# Interface mutations in a minibinder against a bacterial DUF433 protein

The target was a bacterial DUF433 domain-containing protein, possibly represented here by a single domain. Its site was a largely nonpolar helical surface, bordered by acidic residues and an N-terminal loop.

Target sequence: MKNGIDGILVSSPETCGGRIRIDGTRITVQQIAVWYKQGYSPEELADHYPHLTLAQVYTALAYYHANKSEIETALVYEKQEAERLEREYMKMRSRNHADSLIC

Starting binder sequence: SDSKELEKKLEEIEKLPSEEKGEALIELMKEAMKAMEKKGKPKEKKALEELLENFKKNGKSENAIKLAIIILFLFIEGID

Backbone model:
Amino acid sequence: MKNGIDGILVSSPETCGGRIRIDGTRITVQQIAVWYKQGYSPEELADHYPHLTLAQVYTALAYYHANKSEIETALVYEKQEAERLEREYMKMRSRNHADSLIC
Amino acid sequence: SDSKELEKKLEEIEKLPSEEKGEALIELMKEAMKAMEKKGKPKEKKALEELLENFKKNGKSENAIKLAIIILFLFIEGID
């Protein structure tokens, strides 16, 4: 189902848990926001990651700013869930859930 | 400065009736592309050109206008 971000951002129930992502990639707006908050510029993100254009990065950042409270809430939940799963798998030596933001 | 003048124009666009914002945003994007070329920022100019073409095709909704305003603000902040 399209979310009104015509051909640049997409979400679907079966991909990345329905999180909004850059179309044609598994890179979510949430992950772009995390990198941006760590101090990476839009140009740096577009240069370091194949299949990202600067236009796509700016669109993801604009979506983040327009939906900041919802995305920040999702980031907190994803961090808490990753920590919970890591605790549950400690005894079984399972790999952690740390890459849930990149699906 | 170029970024200060462009930012002021963006503020004026936000005050326009919704049906007039689309065309005004297109013109401001073109001005921002000229400023980026003047500052030697071809990657940013190309990105904004791509977004301008997408907006022309798809920019009728209130959400598309809102996103275009934020996108343009981010580009303008990066000019200087």
């Amino acid at each position: 189902m399209k979310n009104g971000i015509d051909g640049i951002l997409v979400s679907s129930p079966e991909t990345c848990g329905g999180r909004i992502r850059i179309d044609g990639t598994r890179i979510t707006v949430q992950q772009i926001a995390v990198w941006y908050k760590q101090g990476y510029s839009p140009e740096e993100l577009a240069d370091h990651y194949p299949h990202l254009t600067l236009a796509q990065v700016y669109t993801a950042l604009a979506y983040y700013h327009a939906n900041k409270s919802e995305i920040e809430t999702a980031l907190v939940y994803e961090k808490q869930e990753a920590e919970r799963l890591e605790r549950e798998y400690m005894k079984m030596r399972s790999r952690n859930h740390a890459d849930s933001l990149i699906c | 400065s170029d970024s200060k003048e462009l930012e002021k124009k963006l503020e004026e666009i936000e005050k326009l009736p919704s049906e007039e914002k689309g065309e005004a945003l297109i013109e401001l994007m073109k001005e921002a592309m000229k400023a980026m070329e003047k500052k030697g920022k071809p990657k940013e100019k190309k990105a904004l050109e791509e977004l301008l073409e997408n907006f022309k095709k798809n920019g009728k909704s209130e959400n598309a206008i809102k996103l275009a305003i934020i996108i343009l603000f981010l580009f303008i902040e990066g000019i200087d």

The 80-residue binder faced this site with helices 3 and 4. All structures and outcomes were computed predictions, untested by experiment. Each design carried binder mutations and was compared with the baseline, the best design up to that point.

## 1. p.Glu50Ala

Binder Glu50, in helix 3, rested against target Ala55. Truncation to alanine was strongly disfavored by the calculation, and the baseline stood. No reliable complex emerged, suggesting that a methyl group could not replace glutamate's reach or polarity.

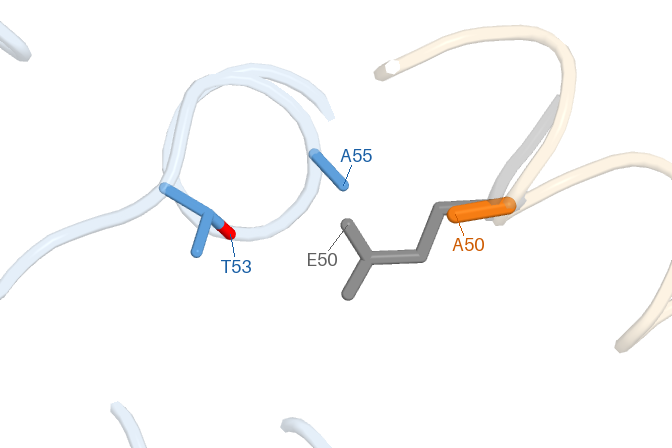
Close-up of p.Glu50Ala with target Thr53 and Ala55, showing the old side chain in gray, the new in orange and target residues in blue. These views use one predicted model apiece and draw its polar contacts as dashes; some don't hold up in repeat predictions, and the text doesn't count them.

## 2. p.Leu67Ile and p.Ile71Met

In binder helix 4, Leu67 contacted target Ala62 and Tyr63, while Ile71 contacted target Thr59 and Ala62. The double mutant was far less likely to bind, by the model, and was discarded. Its placement was uncertain. Both mutations preserved hydrophobicity, so shape probably mattered around target Ala62, although neither was tested alone.

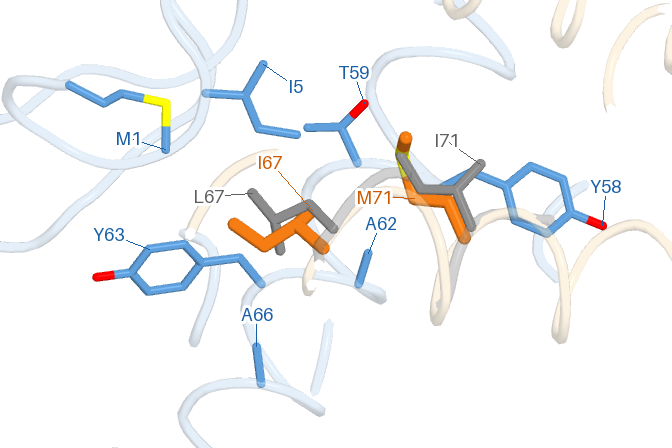
Mutations p.Leu67Ile and p.Ile71Met with target Thr59, Ala62 and Tyr63.

## 3. p.Ala47Leu and p.Lys66Pro

Binder Ala47, in helix 3, sat against target Leu54 and Ala55; binder Lys66, in helix 4, only grazed target Ala66. The calculation strongly disfavored the pair, leaving the baseline unchanged. No dependable pose resulted. Leucine may have crowded the interface, or proline, lacking a backbone hydrogen-bond donor, may have distorted helix 4.

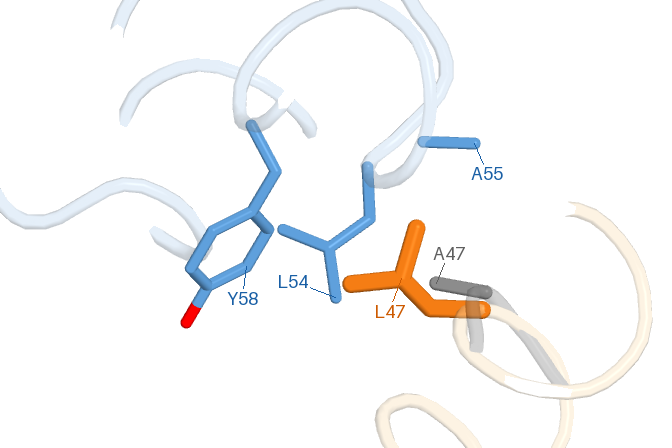
Mutation p.Ala47Leu, overlaid on the earlier pose, with target Leu54, Ala55 and Tyr58.

## 4. p.Lys43Tyr and p.Glu44His

In binder helix 3, Lys43 formed a salt bridge with target Glu43, while Glu44 lay close to that same negative charge. By the model, this design was more likely to bind, and it became the baseline. Binder Tyr43 and His44 both met target Leu54, and His44 also packed against and hydrogen-bonded to target Glu43. Relieved repulsion and added nonpolar contact plausibly outweighed the lost salt bridge.

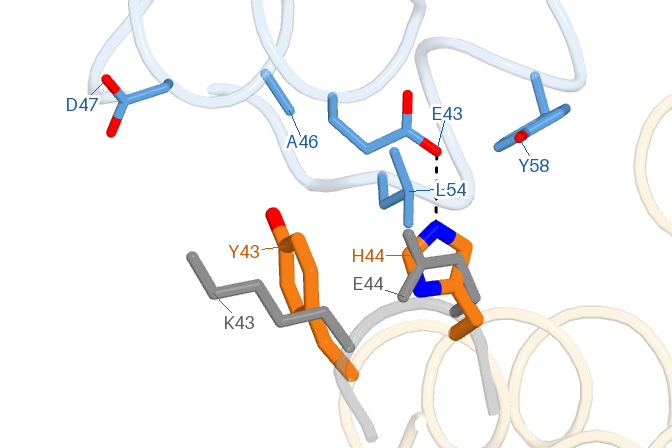
Mutations p.Lys43Tyr and p.Glu44His with target Glu43 and Leu54.

## 5. p.Leu51Ile and p.Asn63Gln

Binder Leu51, in helix 3, touched target Ala55; binder Asn63, in helix 4, had no persistent partner. The calculation favored these mutations, and both entered the baseline. Ile51 retained the contact, while Gln63 reached target Ile5. Glutamine's extra methylene may have extended the interface to the loop, though isoleucine's shape could also have contributed.

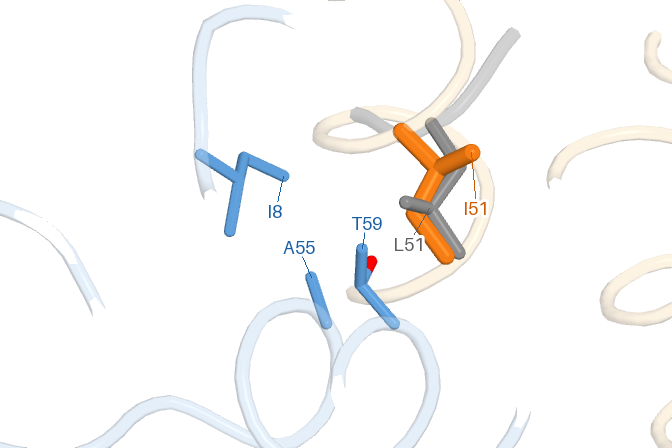
Mutation p.Leu51Ile with target Ile8, Ala55 and Thr59.

## 6. p.Ala64Gln

Binder Ala64, in helix 4, lightly brushed target Ile5. With glutamine there, the predicted likelihood of binding was essentially unchanged, so the baseline was kept. Gln64 made fuller contact with target Ile5, but this peripheral packing apparently added little.

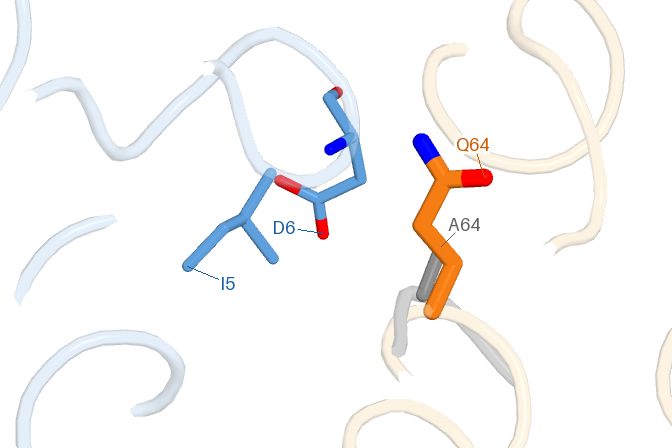
Mutation p.Ala64Gln with target Ile5 and Asp6.

## 7. p.Ala47Leu

Binder Ala47, lying against target Leu54 and Ala55, was now mutated alone. The design was far less likely to bind, by the model, and was dropped. It had no well-defined pose. Leucine thus sufficed for a large loss without the proline of design 3, probably because the helices approached too closely to accommodate it.

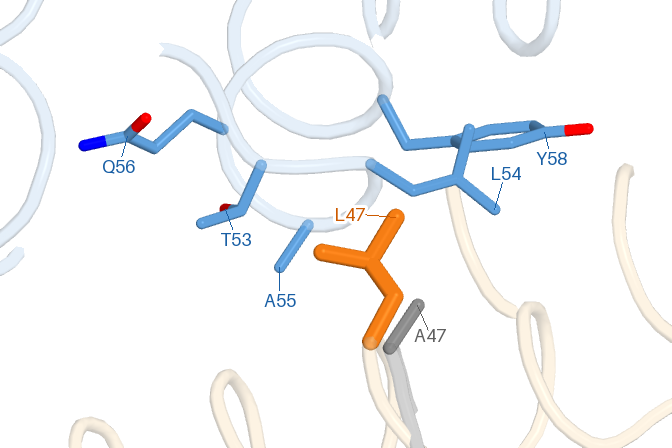
Mutation p.Ala47Leu, superimposed on the earlier pose, with target Leu54, Ala55 and Tyr58.

## 8. p.His44Leu and p.Glu50Asp

Binder His44 hydrogen-bonded to target Glu43 and touched target Leu54. In this baseline, binder Glu50 hydrogen-bonded to target Thr53 besides contacting target Ala55. The combination was heavily disfavored by the calculation and was not retained. Leu44 instead met target Tyr58, Asp50 scarcely reached target Ala55, and binder Gln63 lost target Ile5. Both hydrogen bonds disappeared, plausibly because leucine's side chain cannot form one and aspartate was too short.

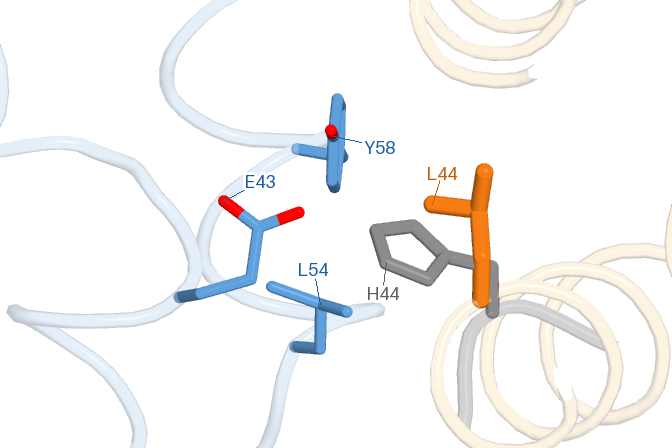
Mutation p.His44Leu with target Glu43, Leu54 and Tyr58.

## 9. p.Ala68Val

Binder Ala68, in helix 4, had no consistent target contact. The calculation was about neutral toward valine, and the baseline remained. Val68 likewise found no steady partner, which probably explained the indifference.

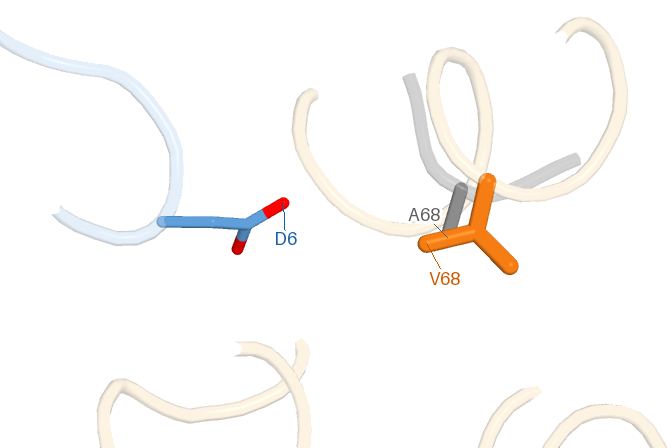
Mutation p.Ala68Val with target Asp6.

## 10. p.Phe75Met

Binder Phe75, in helix 4, leaned on target Tyr58. Methionine made the design more likely to bind, by the model, and joined the baseline. Met75 kept the same partner, so contacts alone did not explain the gain. Its flexible, nonpolar chain may have fitted the tyrosine better than a rigid ring did.

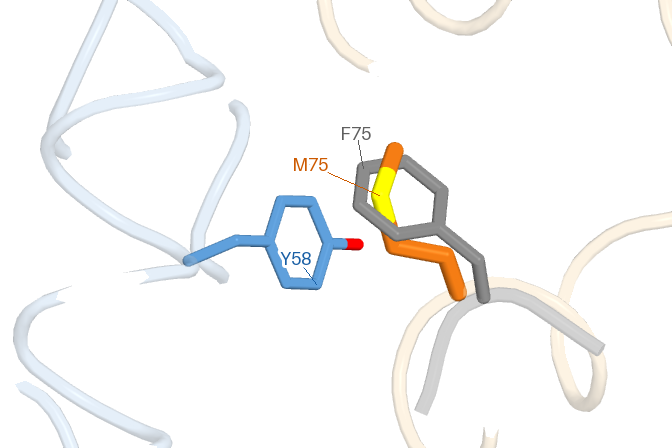
Mutation p.Phe75Met with target Tyr58.

## 11. p.Ala47Tyr and p.Leu74Phe

Binder Ala47 adjoined target Leu54 and Ala55, and binder Leu74, in helix 4, contacted target Tyr58 and Leu61. Introducing both aromatic residues was strongly disfavored by the calculation; the baseline stayed. The binder could not be placed confidently. Either ring may have overfilled its space, as leucine seemed to at binder position 47.

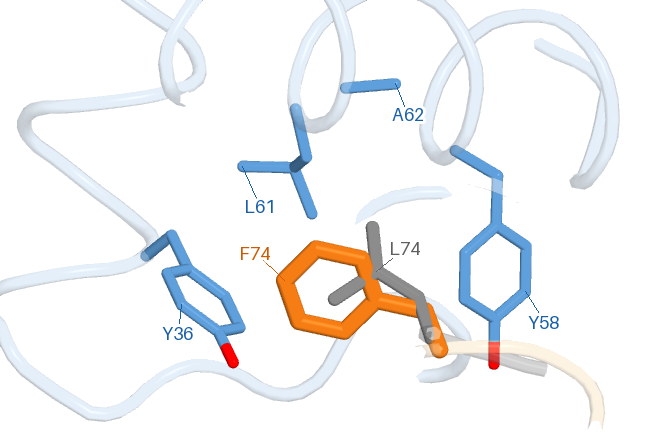
Mutation p.Leu74Phe with target Tyr58, Leu61 and Ala62.

## 12. p.Ile51Phe and p.Leu74Val

Binder Ile51 lay against target Ala55, and binder Leu74 against target Tyr58 and Leu61. By the model, this design was much less likely to bind, and it was set aside. No convincing arrangement was found. Phenylalanine may have been too bulky, or valine too short to reach its partners.

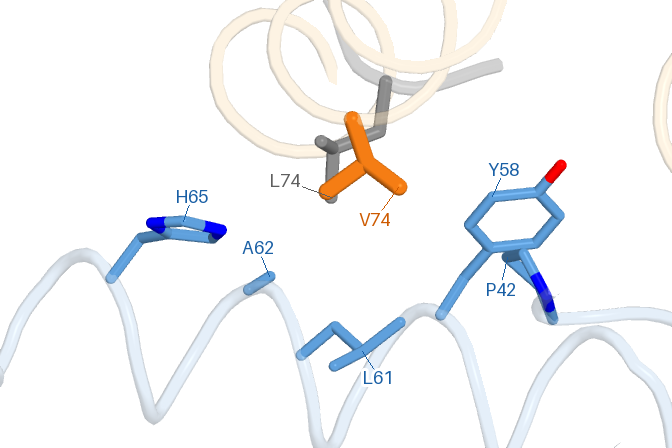
Mutation p.Leu74Val with target Tyr58, Leu61 and Ala62.

## 13. p.Glu50Gln and p.Met75Gln

Binder Glu50 touched target Ala55, while binder Met75 touched target Tyr58. The calculation disfavored the two glutamines by a wide margin, so the baseline held. The pose was unresolved. Side-chain lengths changed little, pointing to lost charge at binder position 50, added polarity at 75, or both.

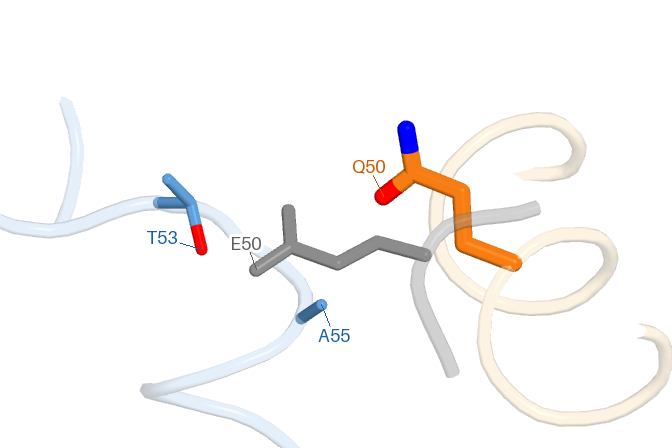
Mutation p.Glu50Gln with target Thr53 and Ala55.

## 14. p.Ala47Val and p.Leu74Phe

These mutations again replaced binder Ala47, beside target Leu54 and Ala55, and binder Leu74, beside target Tyr58 and Leu61. Binding became far less likely, by the model, and neither was kept.

Val47 retained its partners, but Phe74 met target His65 instead. Binder Gln63 and Leu67 gained target Gly4, and binder Ala64 gained target Ile5. Meanwhile, binder His44, Ile51 and Lys66 lost target Leu54, Ala55 and Ala66, respectively. The added bulk may have shifted the binder off its close fit.

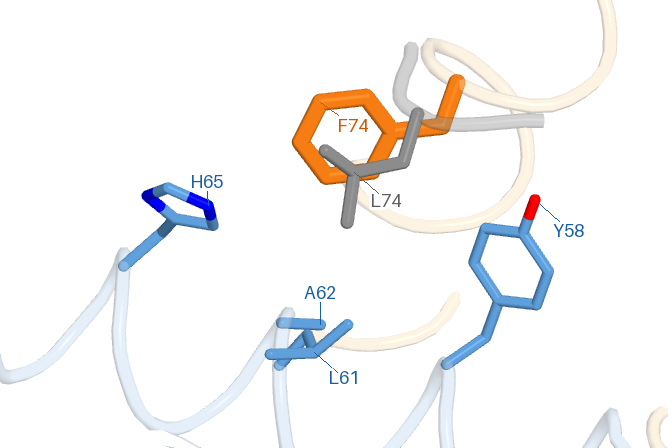
Mutation p.Leu74Phe with target Tyr58, Leu61 and His65.

## 15. p.Met75Gln

Binder Met75, resting on target Tyr58, was the sole residue changed. Glutamine was strongly disfavored by the calculation and was rejected. No trustworthy pose remained, probably because a polar amide suited this contact less than methionine or phenylalanine. This mutation could account for design 13, leaving the effect of p.Glu50Gln unknown.

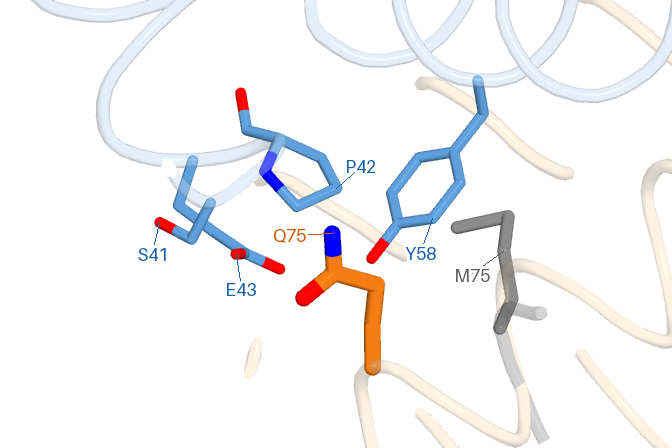
Mutation p.Met75Gln, laid over the earlier pose, with target Glu43 and Tyr58.

## 16. p.Ala47Met and p.Asn54Phe

Binder Ala47 abutted target Leu54 and Ala55. Binder Asn54, also in helix 3, hydrogen-bonded to the backbone of target Asp6 and contacted target Gly7 and Ile8. This design was much less likely to bind, by the model, and the baseline persisted. Its docking was indeterminate. Methionine may have caused crowding, while phenylalanine could not supply the hydrogen bond.

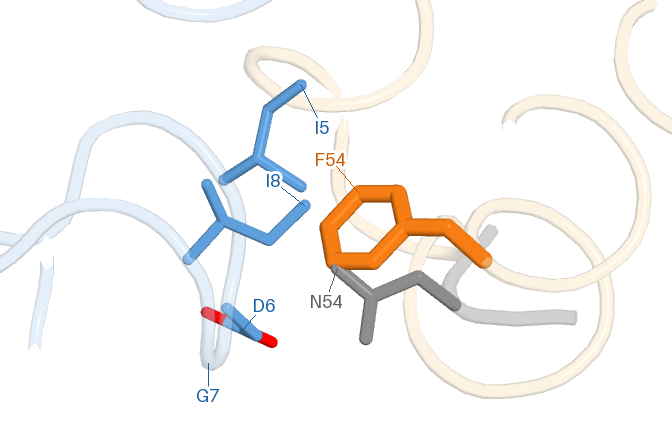
Mutation p.Asn54Phe with target Asp6, Gly7 and Ile8.

## 17. p.Tyr43Ile

Binder Tyr43 packed against target Leu54. The calculation disfavored isoleucine, and tyrosine stayed in the baseline. Ile43 preserved that contact, but binder His44 lost its packing against target Glu43 and Leu54, and binder Lys66 lost target Ala66. Binder His44 and Ile71 gained target Tyr58, and binder Phe55 gained target Asp6. The aromatic ring may therefore have helped position neighboring His44.

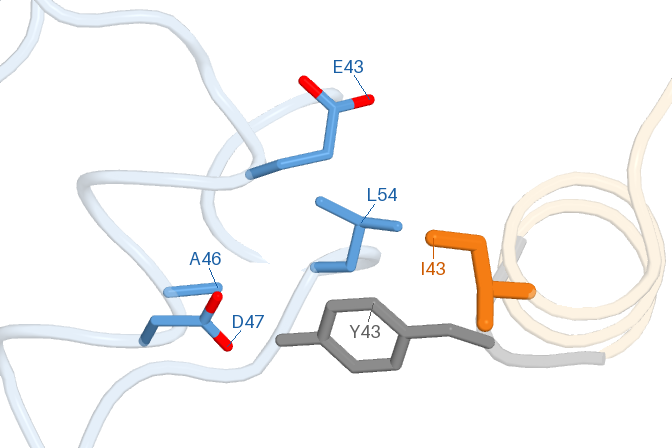
Mutation p.Tyr43Ile with target Glu43, Asp47 and Leu54.

## Final design and target preferences

Design 10 was the best overall, combining p.Lys43Tyr, p.Glu44His, p.Leu51Ile, p.Asn63Gln and p.Phe75Met. By the model, it was far more likely to bind than the starting binder, and its interface was confidently predicted.

Final binder sequence: SDSKELEKKLEEIEKLPSEEKGEALIELMKEAMKAMEKKGKPYHKKALEEILENFKKNGKSEQAIKLAIIILFLMIEGID

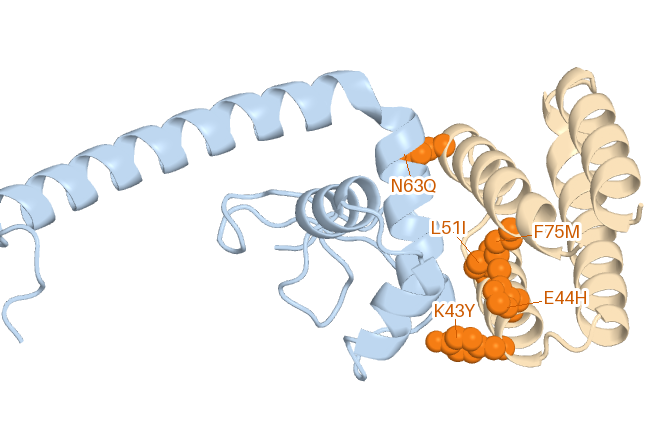
The final complex, with the target in pale blue, the binder in pale orange and side chains differing from the start as orange spheres.

The predictions favored a closely fitted nonpolar center. In binder helix 3, this meant a small Ala47 against target Leu54 and Ala55, with aliphatic Ile51 alongside. In helix 4, Leu67, Ile70 and Ile71 surrounded target Ala62, Leu74 met target Tyr58 and Leu61, and flexible Met75 covered target Tyr58.

At the edges, the preferred binder carried aromatic Tyr43 against target Leu54, hydrogen-bonding His44 beside target Glu43, and long, polar Glu50 near target Thr53 and Ala55. Binder Asn54 and Gln63 engaged the target's N-terminal loop, whereas the mutations tried at binder positions 64 and 68 mattered little.

The calculations argued against enlarging binder Ala47, shortening Glu50 or placing a polar amide at position 75. Less certainly, because the mutations came in pairs, they discouraged a negative charge facing target Glu43, removing the hydrogen bonds of binder His44 or Asn54, and reshaping binder Leu67, Ile71 or Leu74.